# Designing a nanobody against a stress-response A/B barrel protein

The target, a stress-response A/B barrel domain-containing protein from Actinomycetes: MFNHVGHLTLALGTTDDQVEAILSGLLALPGQIHGLVEAEVVRDAGLTDGNATLRFHMRFDSEEAWRVYGKHPAHVAVVTEHIAPVLGSKAFVQYDDAAVRRGFATTPE

The starting binder, a nanobody (VHH): EVQLLESGGGEVQPGGSLRLSCAASGFTVSDNAMSWYRQAPGKQREWVSVILSDGETYYAESVKGRFTISRDNAKNTLYLQMSSLRAEDTAVYYCARRHVKNYKQRSNSWGQGTLVTVKP

The site on the target spans a strand and loop from Thr9 to Gly13, a loop around Gly50, a helix bearing Val79 and Thr80, and the Ala84 to Leu87 loop, which leads into a strand with Gly88 and Lys90. Numbering is sequential along each chain and follows no antibody scheme.

Each variant is made from the best design so far, called the template, and compared with it. However plausible they seem, all structures and binding effects here are computed predictions, not measurements.

## 1. Arg98 to Leu

Problem: What happens when Arg98, in the binder's CDR3, becomes Leu?

Solution: The variant ranks worse. Arginine lies against target Ala11, Pro85 and Val86 and hydrogen-bonds to the backbone of Ala84, Pro85 and Leu87. Leucine's side chain cannot donate hydrogen bonds and keeps only the Ala11 contact. A new bond from binder Tyr37 to the target's Pro85 backbone apparently cannot compensate.

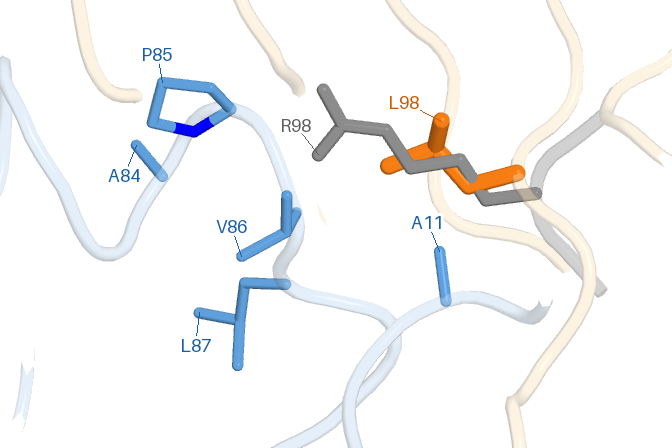
Arg98 to Leu, with the old side chain gray, the new one orange, and target Ala11 and Ala84 to Leu87 blue. These views use one predicted model apiece and draw its polar contacts as dashes; the description keeps to bonds found in a majority of the models.

## 2. Arg98 to Tyr

Problem: How does changing the same Arg98 to Tyr affect the binder?

Solution: It is expected to reduce affinity greatly. Tyrosine cannot be placed reliably, so its contacts are unknown. Its rigid ring probably cannot reproduce arginine's bonds to the target loop.

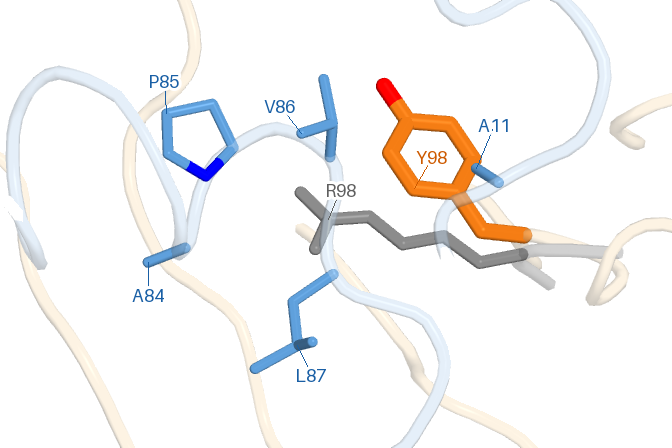
Arg98 to Tyr, beside target Ala11 and Ala84 to Leu87.

## 3. His99 to Asn

Problem: What follows from mutating His99 to Asn in CDR3?

Solution: This variant ranks better and becomes the template. Asparagine keeps the main-chain hydrogen bond with target Leu12 but gives up histidine's packing against it, which seems dispensable. Framework Tyr37 also gains a bond to the target's Pro85 backbone, though that need not be the cause.

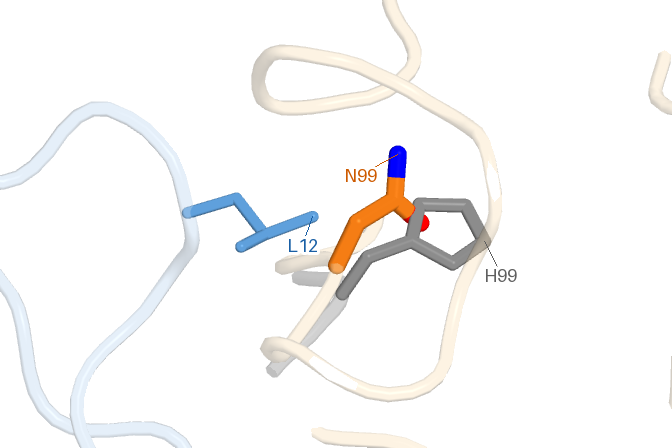
His99 to Asn, next to target Leu12.

## 4. Ser107 to His

Problem: Does Ser107 to His, later in CDR3, alter the ranking?

Solution: The ranking is about the same, and the template stays. Either residue only grazes target Leu12. Binder Asn99 gains packing against that leucine while binder Tyr37 loses its bond to target Pro85, so these shifts may be minor or may cancel.

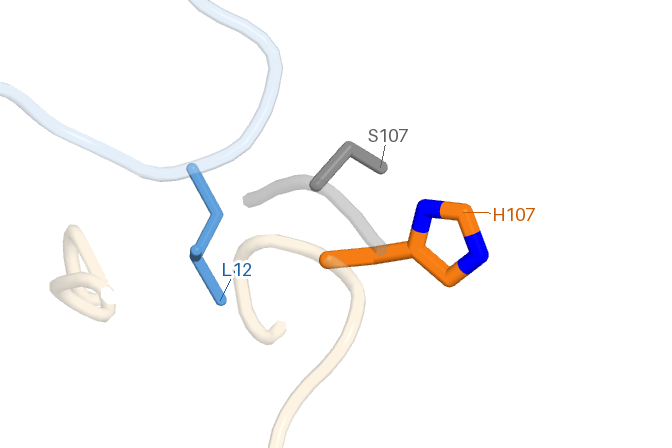
Ser107 to His, with target Leu12.

## 5. Val100 to Thr and Asn102 to Gly

Problem: What do Val100 to Thr and Asn102 to Gly do together in CDR3?

Solution: The pair is expected to enhance affinity, and both are carried forward. Threonine, similar to valine in size but more polar, stays against target Thr9 and loses contact with Gly88. Binder Asn102 only skims target Gly50, and glycine makes no lasting contact. Added polarity or loop flexibility might help, but neither mutation can be credited alone.

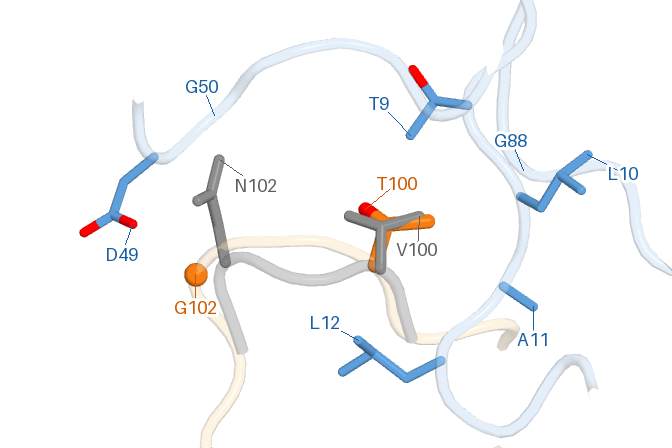
Val100 to Thr and Asn102 to Gly, with target Thr9 to Leu12, Asp49, Gly50 and Gly88.

## 6. Glu56 to Trp

Problem: How does the binder fare with Glu56 to Trp in CDR2?

Solution: Predicted affinity is essentially unchanged, so glutamate stays. A salt bridge to target Lys90 gives way to packing against the same lysine. Contact with the large ring may offset the lost charge pairing.

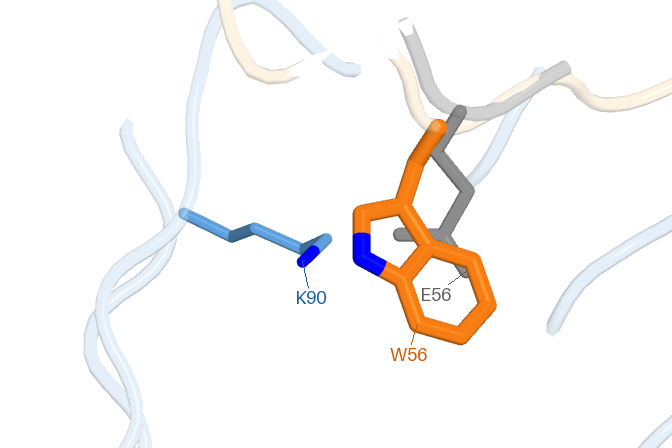
Glu56 to Trp, beside target Lys90.

## 7. Arg106 to Lys

Problem: What is the effect of Arg106 to Lys in CDR3?

Solution: The variant ranks about level and is not kept. Arginine lightly brushes target Leu12 and Gly13, while lysine, also positive, makes a main-chain hydrogen bond with Gly13. Such a bond requires no particular side chain.

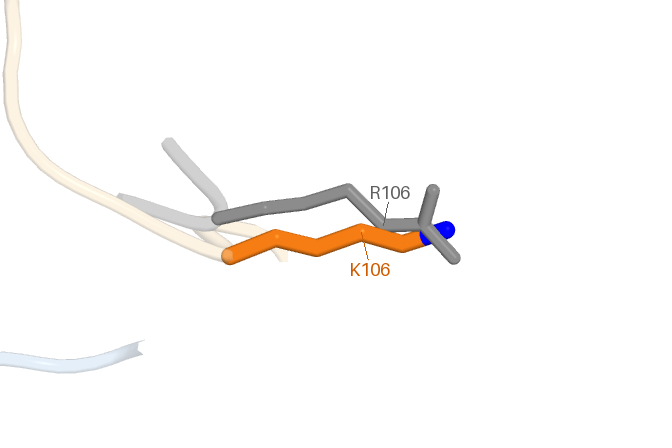
Arg106 to Lys, with no target residue near enough to draw.

## 8. Lys101 to Ala and Asn108 to Arg

Problem: What comes of pairing Lys101 to Ala with Asn108 to Arg in CDR3?

Solution: The result is expected to be a weaker binder. Lysine rests against target Gly50, whereas alanine only grazes Leu12. Binder position 108 remains peripheral, keeping a faint contact with target Leu12 and losing one with Ala11. The shorter side chain at 101 may matter, but so may the new arginine.

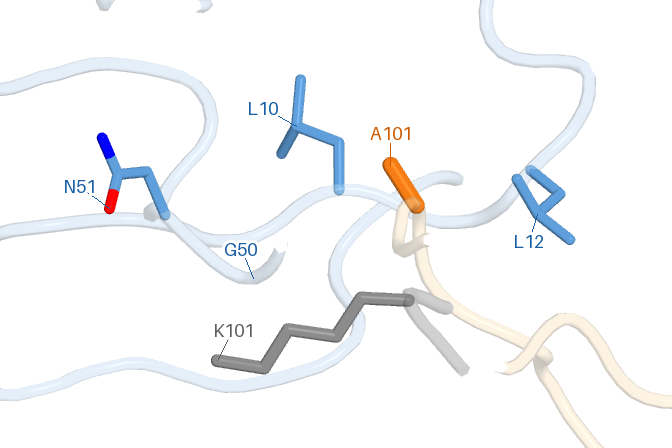
Lys101 to Ala, with target Leu10, Leu12, Gly50 and Asn51.

## 9. Tyr59 to Thr and Lys101 to Gln

Problem: How do Tyr59 to Thr in CDR2 and Lys101 to Gln in CDR3 compare with the template?

Solution: They rank about the same, and neither is adopted. Both residues at binder position 59 hardly reach target Thr80. Glutamine replaces lysine's packing against target Gly50 with glancing contacts to Gly50 and Leu12, which suggests that this packing is not essential.

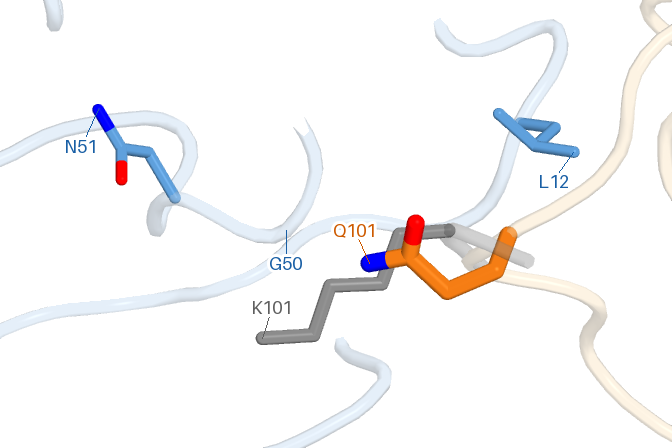
Lys101 to Gln, with target Leu12, Gly50 and Asn51.

## 10. Asn99 to Arg and Thr100 to Tyr

Problem: What happens when CDR3 takes both Asn99 to Arg and Thr100 to Tyr?

Solution: The variant ranks far worse. Arginine keeps the main-chain bond to target Leu12 and adds packing there. Tyrosine extends beyond target Thr9 to Ala11, Gly88 and Ser89, and binder Glu56 settles against target Lys90. These added contacts do not explain the loss, although one or both bulky side chains may strain the loop.

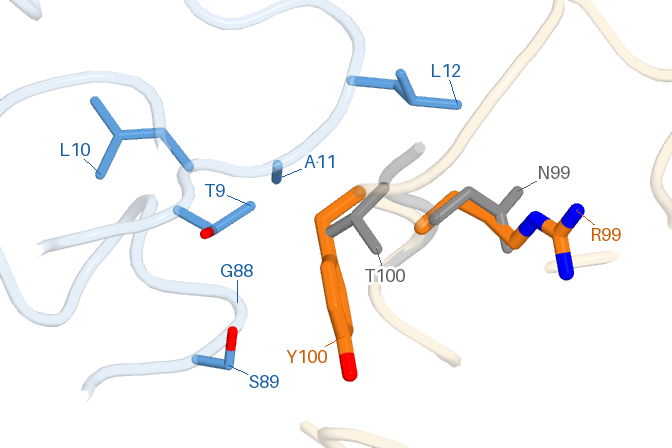
Asn99 to Arg and Thr100 to Tyr, with target Thr9 to Leu12, Gly88 and Ser89.

## 11. Tyr59 to Leu

Problem: Where does Tyr59 to Leu in CDR2 leave the binder?

Solution: Expected affinity holds steady, and tyrosine is retained. Leucine, like tyrosine, makes only marginal contact with target Thr80, so this side chain probably contributes little.

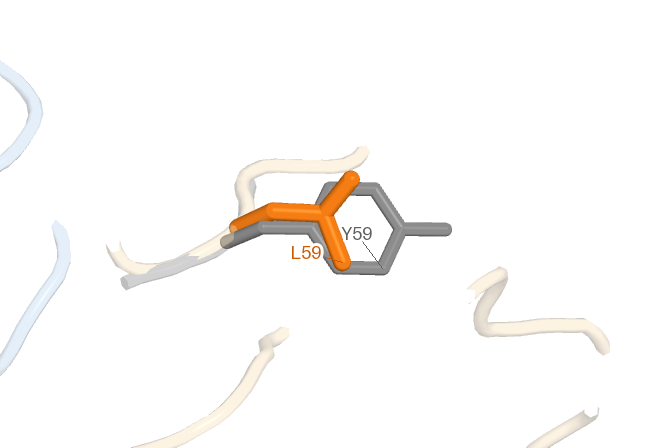
Tyr59 to Leu, with no target residue close enough to show.

## 12. Glu56 to Asp

Problem: What does Glu56 to Asp do in CDR2?

Solution: It is expected to make a stronger binder, and it joins the template. Aspartate preserves the salt bridge to target Lys90 and also nestles against that residue. Being one carbon shorter, it may hold the charge in place with less side-chain motion.

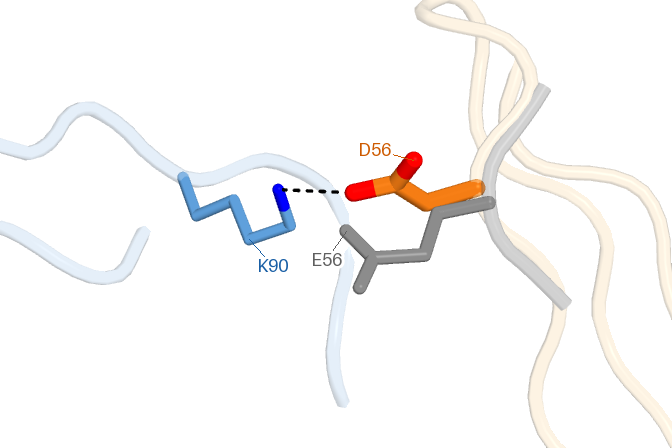
Glu56 to Asp, beside target Lys90.

## 13. Ala33 to Gln

Problem: How does the binder respond to Ala33 to Gln in CDR1?

Solution: Predicted affinity falls sharply. Both residues sit against target Gly88, and the variant even adds contacts, from binder Thr100 to Gly88 and through a hydrogen bond from binder Tyr58 to target Lys90. The contacts alone give no explanation. Since glycine lets a partner approach its backbone closely, there may be room only for a small residue.

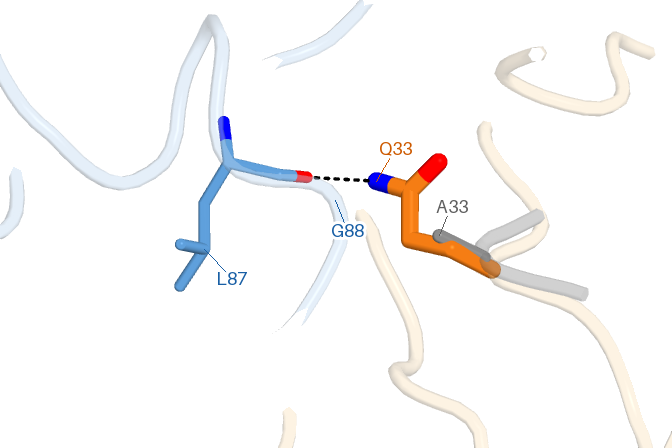
Ala33 to Gln, with target Leu87 and Gly88.

## 14. Leu52 to Tyr

Problem: What results from Leu52 to Tyr in CDR2?

Solution: This is expected to be a much weaker binder. Leucine touches both target Leu87 and Lys90. Tyrosine keeps Leu87 and hydrogen-bonds to the target's Ala84 backbone but loses Lys90, against which binder Asp56 also stops packing. New contacts from binder Thr100 to target Gly88 and binder Ser107 to target Leu12 apparently cannot make up for this.

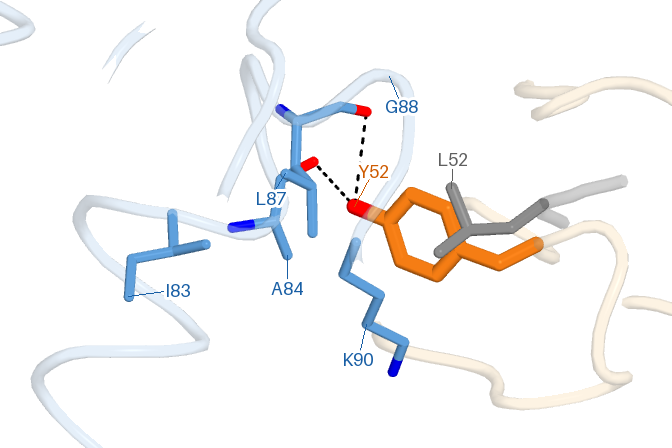
Leu52 to Tyr, with target Ile83, Ala84, Leu87, Gly88 and Lys90.

## 15. Arg98 to Glu and Gln105 to Thr

Problem: How does a CDR3 with Arg98 to Glu and Gln105 to Thr rank?

Solution: It ranks far worse. Glutamate merely skims target Ala11 and Leu87, losing arginine's packing and hydrogen bonds, and threonine loses glutamine's faint contact with target Leu12. An acid is a poor partner for backbone carbonyls, so binder position 98 is the likelier cause, though this variant does not isolate it.

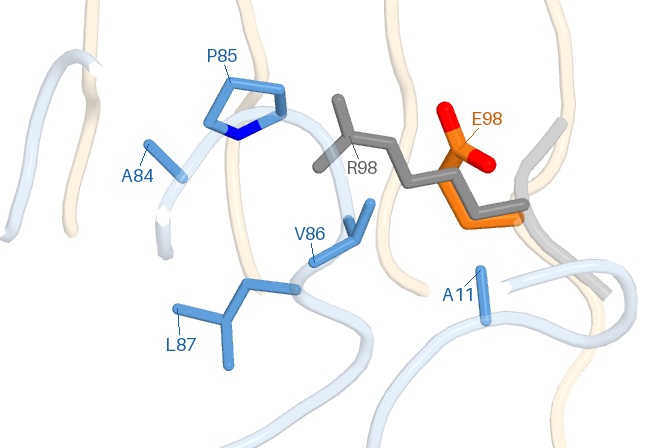
Arg98 to Glu, with target Ala11 and Ala84 to Leu87.

## 16. Arg98 to Leu

Problem: What does Arg98 to Leu do in the current template's CDR3?

Solution: Again it is expected to reduce affinity. Arginine's packing and backbone bonds shrink to a light touch on target Leu87. The mutations adopted so far do not seem to remove the need for arginine.

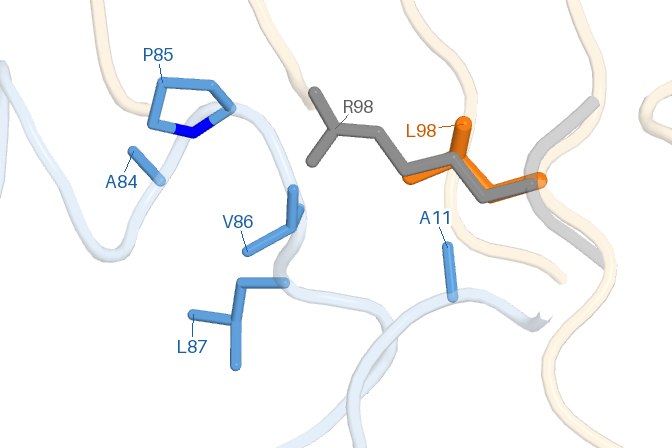
Arg98 to Leu, alongside target Ala11 and Ala84 to Leu87.

## 17. Lys101 to Arg

Problem: Does Lys101 to Arg in CDR3 shift predicted affinity?

Solution: There is no appreciable shift, and lysine stays. Arginine trades contact with target Gly50 for a salt bridge to target Asp44. A charge pair at the edge of an interface may gain little because water competes for both partners.

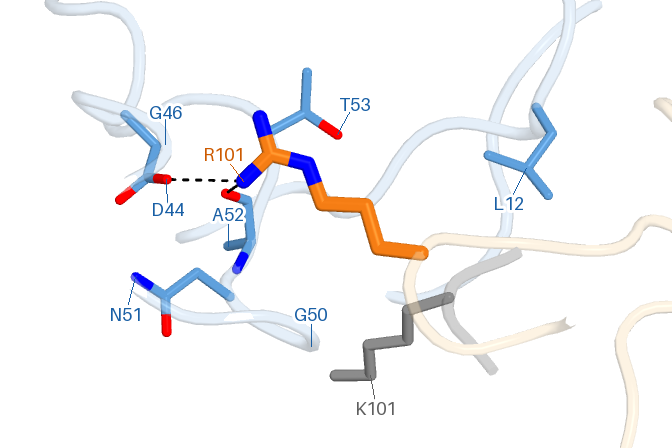
Lys101 to Arg, with target residues including Leu12, Asp44, Gly50 and Asn51.

## 18. Leu52 to Phe

Problem: How does Leu52 to Phe in CDR2 fare?

Solution: The variant ranks far worse. Phenylalanine retains target Leu87 but loses Lys90, while binder Thr100 gains contact with target Gly88. Tyrosine behaves similarly, which points to the ring's bulk or shape more than to the hydroxyl.

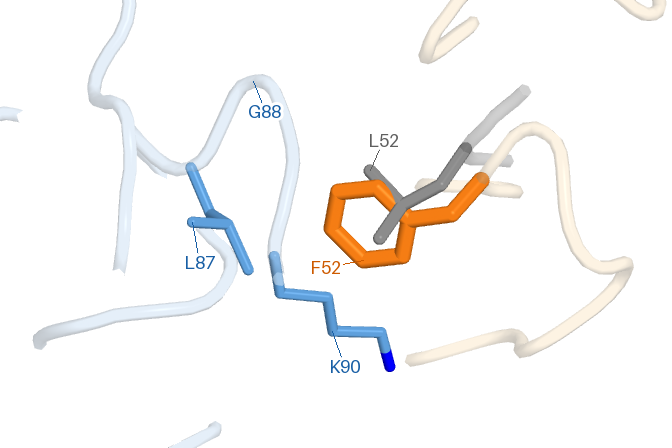
Leu52 to Phe, with target Leu87, Gly88 and Lys90.

## What this target wants from a binder

The best design is variant 12, which carries Glu56 to Asp, His99 to Asn, Val100 to Thr and Asn102 to Gly. It ranks far better than the start, and its interface is predicted with confidence.

Its sequence: EVQLLESGGGEVQPGGSLRLSCAASGFTVSDNAMSWYRQAPGKQREWVSVILSDGDTYYAESVKGRFTISRDNAKNTLYLQMSSLRAEDTAVYYCARRNTKGYKQRSNSWGQGTLVTVKP

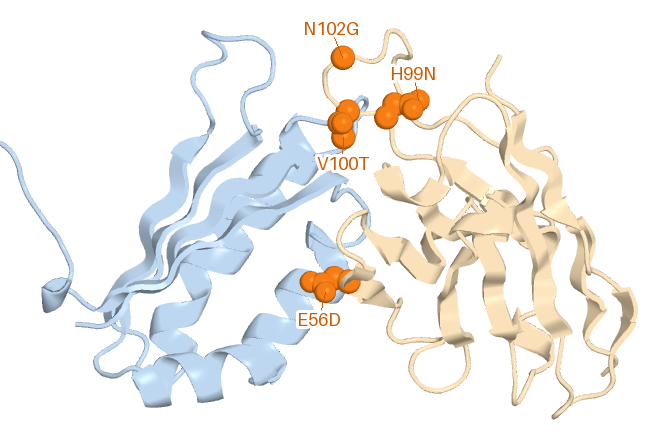
The final complex, with the target pale blue, the binder pale orange and the side chains that differ from the start as orange spheres.

The predictions favor arginine at binder position 98, where it can bond to the backbone of the target's Ala84 to Leu87 loop. They also favor a small Ala33 against target Gly88 and an aliphatic Leu52 across target Leu87 and Lys90. Binder Asp54 and Asp56 pair with that lysine, the shorter acid being preferred at 56.

In CDR3, the favored combination is a compact Asn99 and Thr100, facing target Leu12 and Thr9, together with binder Gly102. Binder Tyr37, Trp47 and Tyr58 also meet the target's helix or adjoining loop, but their importance is untested. Binder positions 59, 101, 106 and 107 accept some substitutions without predicted gain.

The predictions argue against replacing binder Arg98, placing an aromatic ring at 52, enlarging 33 to glutamine, or adding bulk at 99 and 100 together. Several of those variants gain contacts yet rank far worse, so fit appears to matter more here than added contact.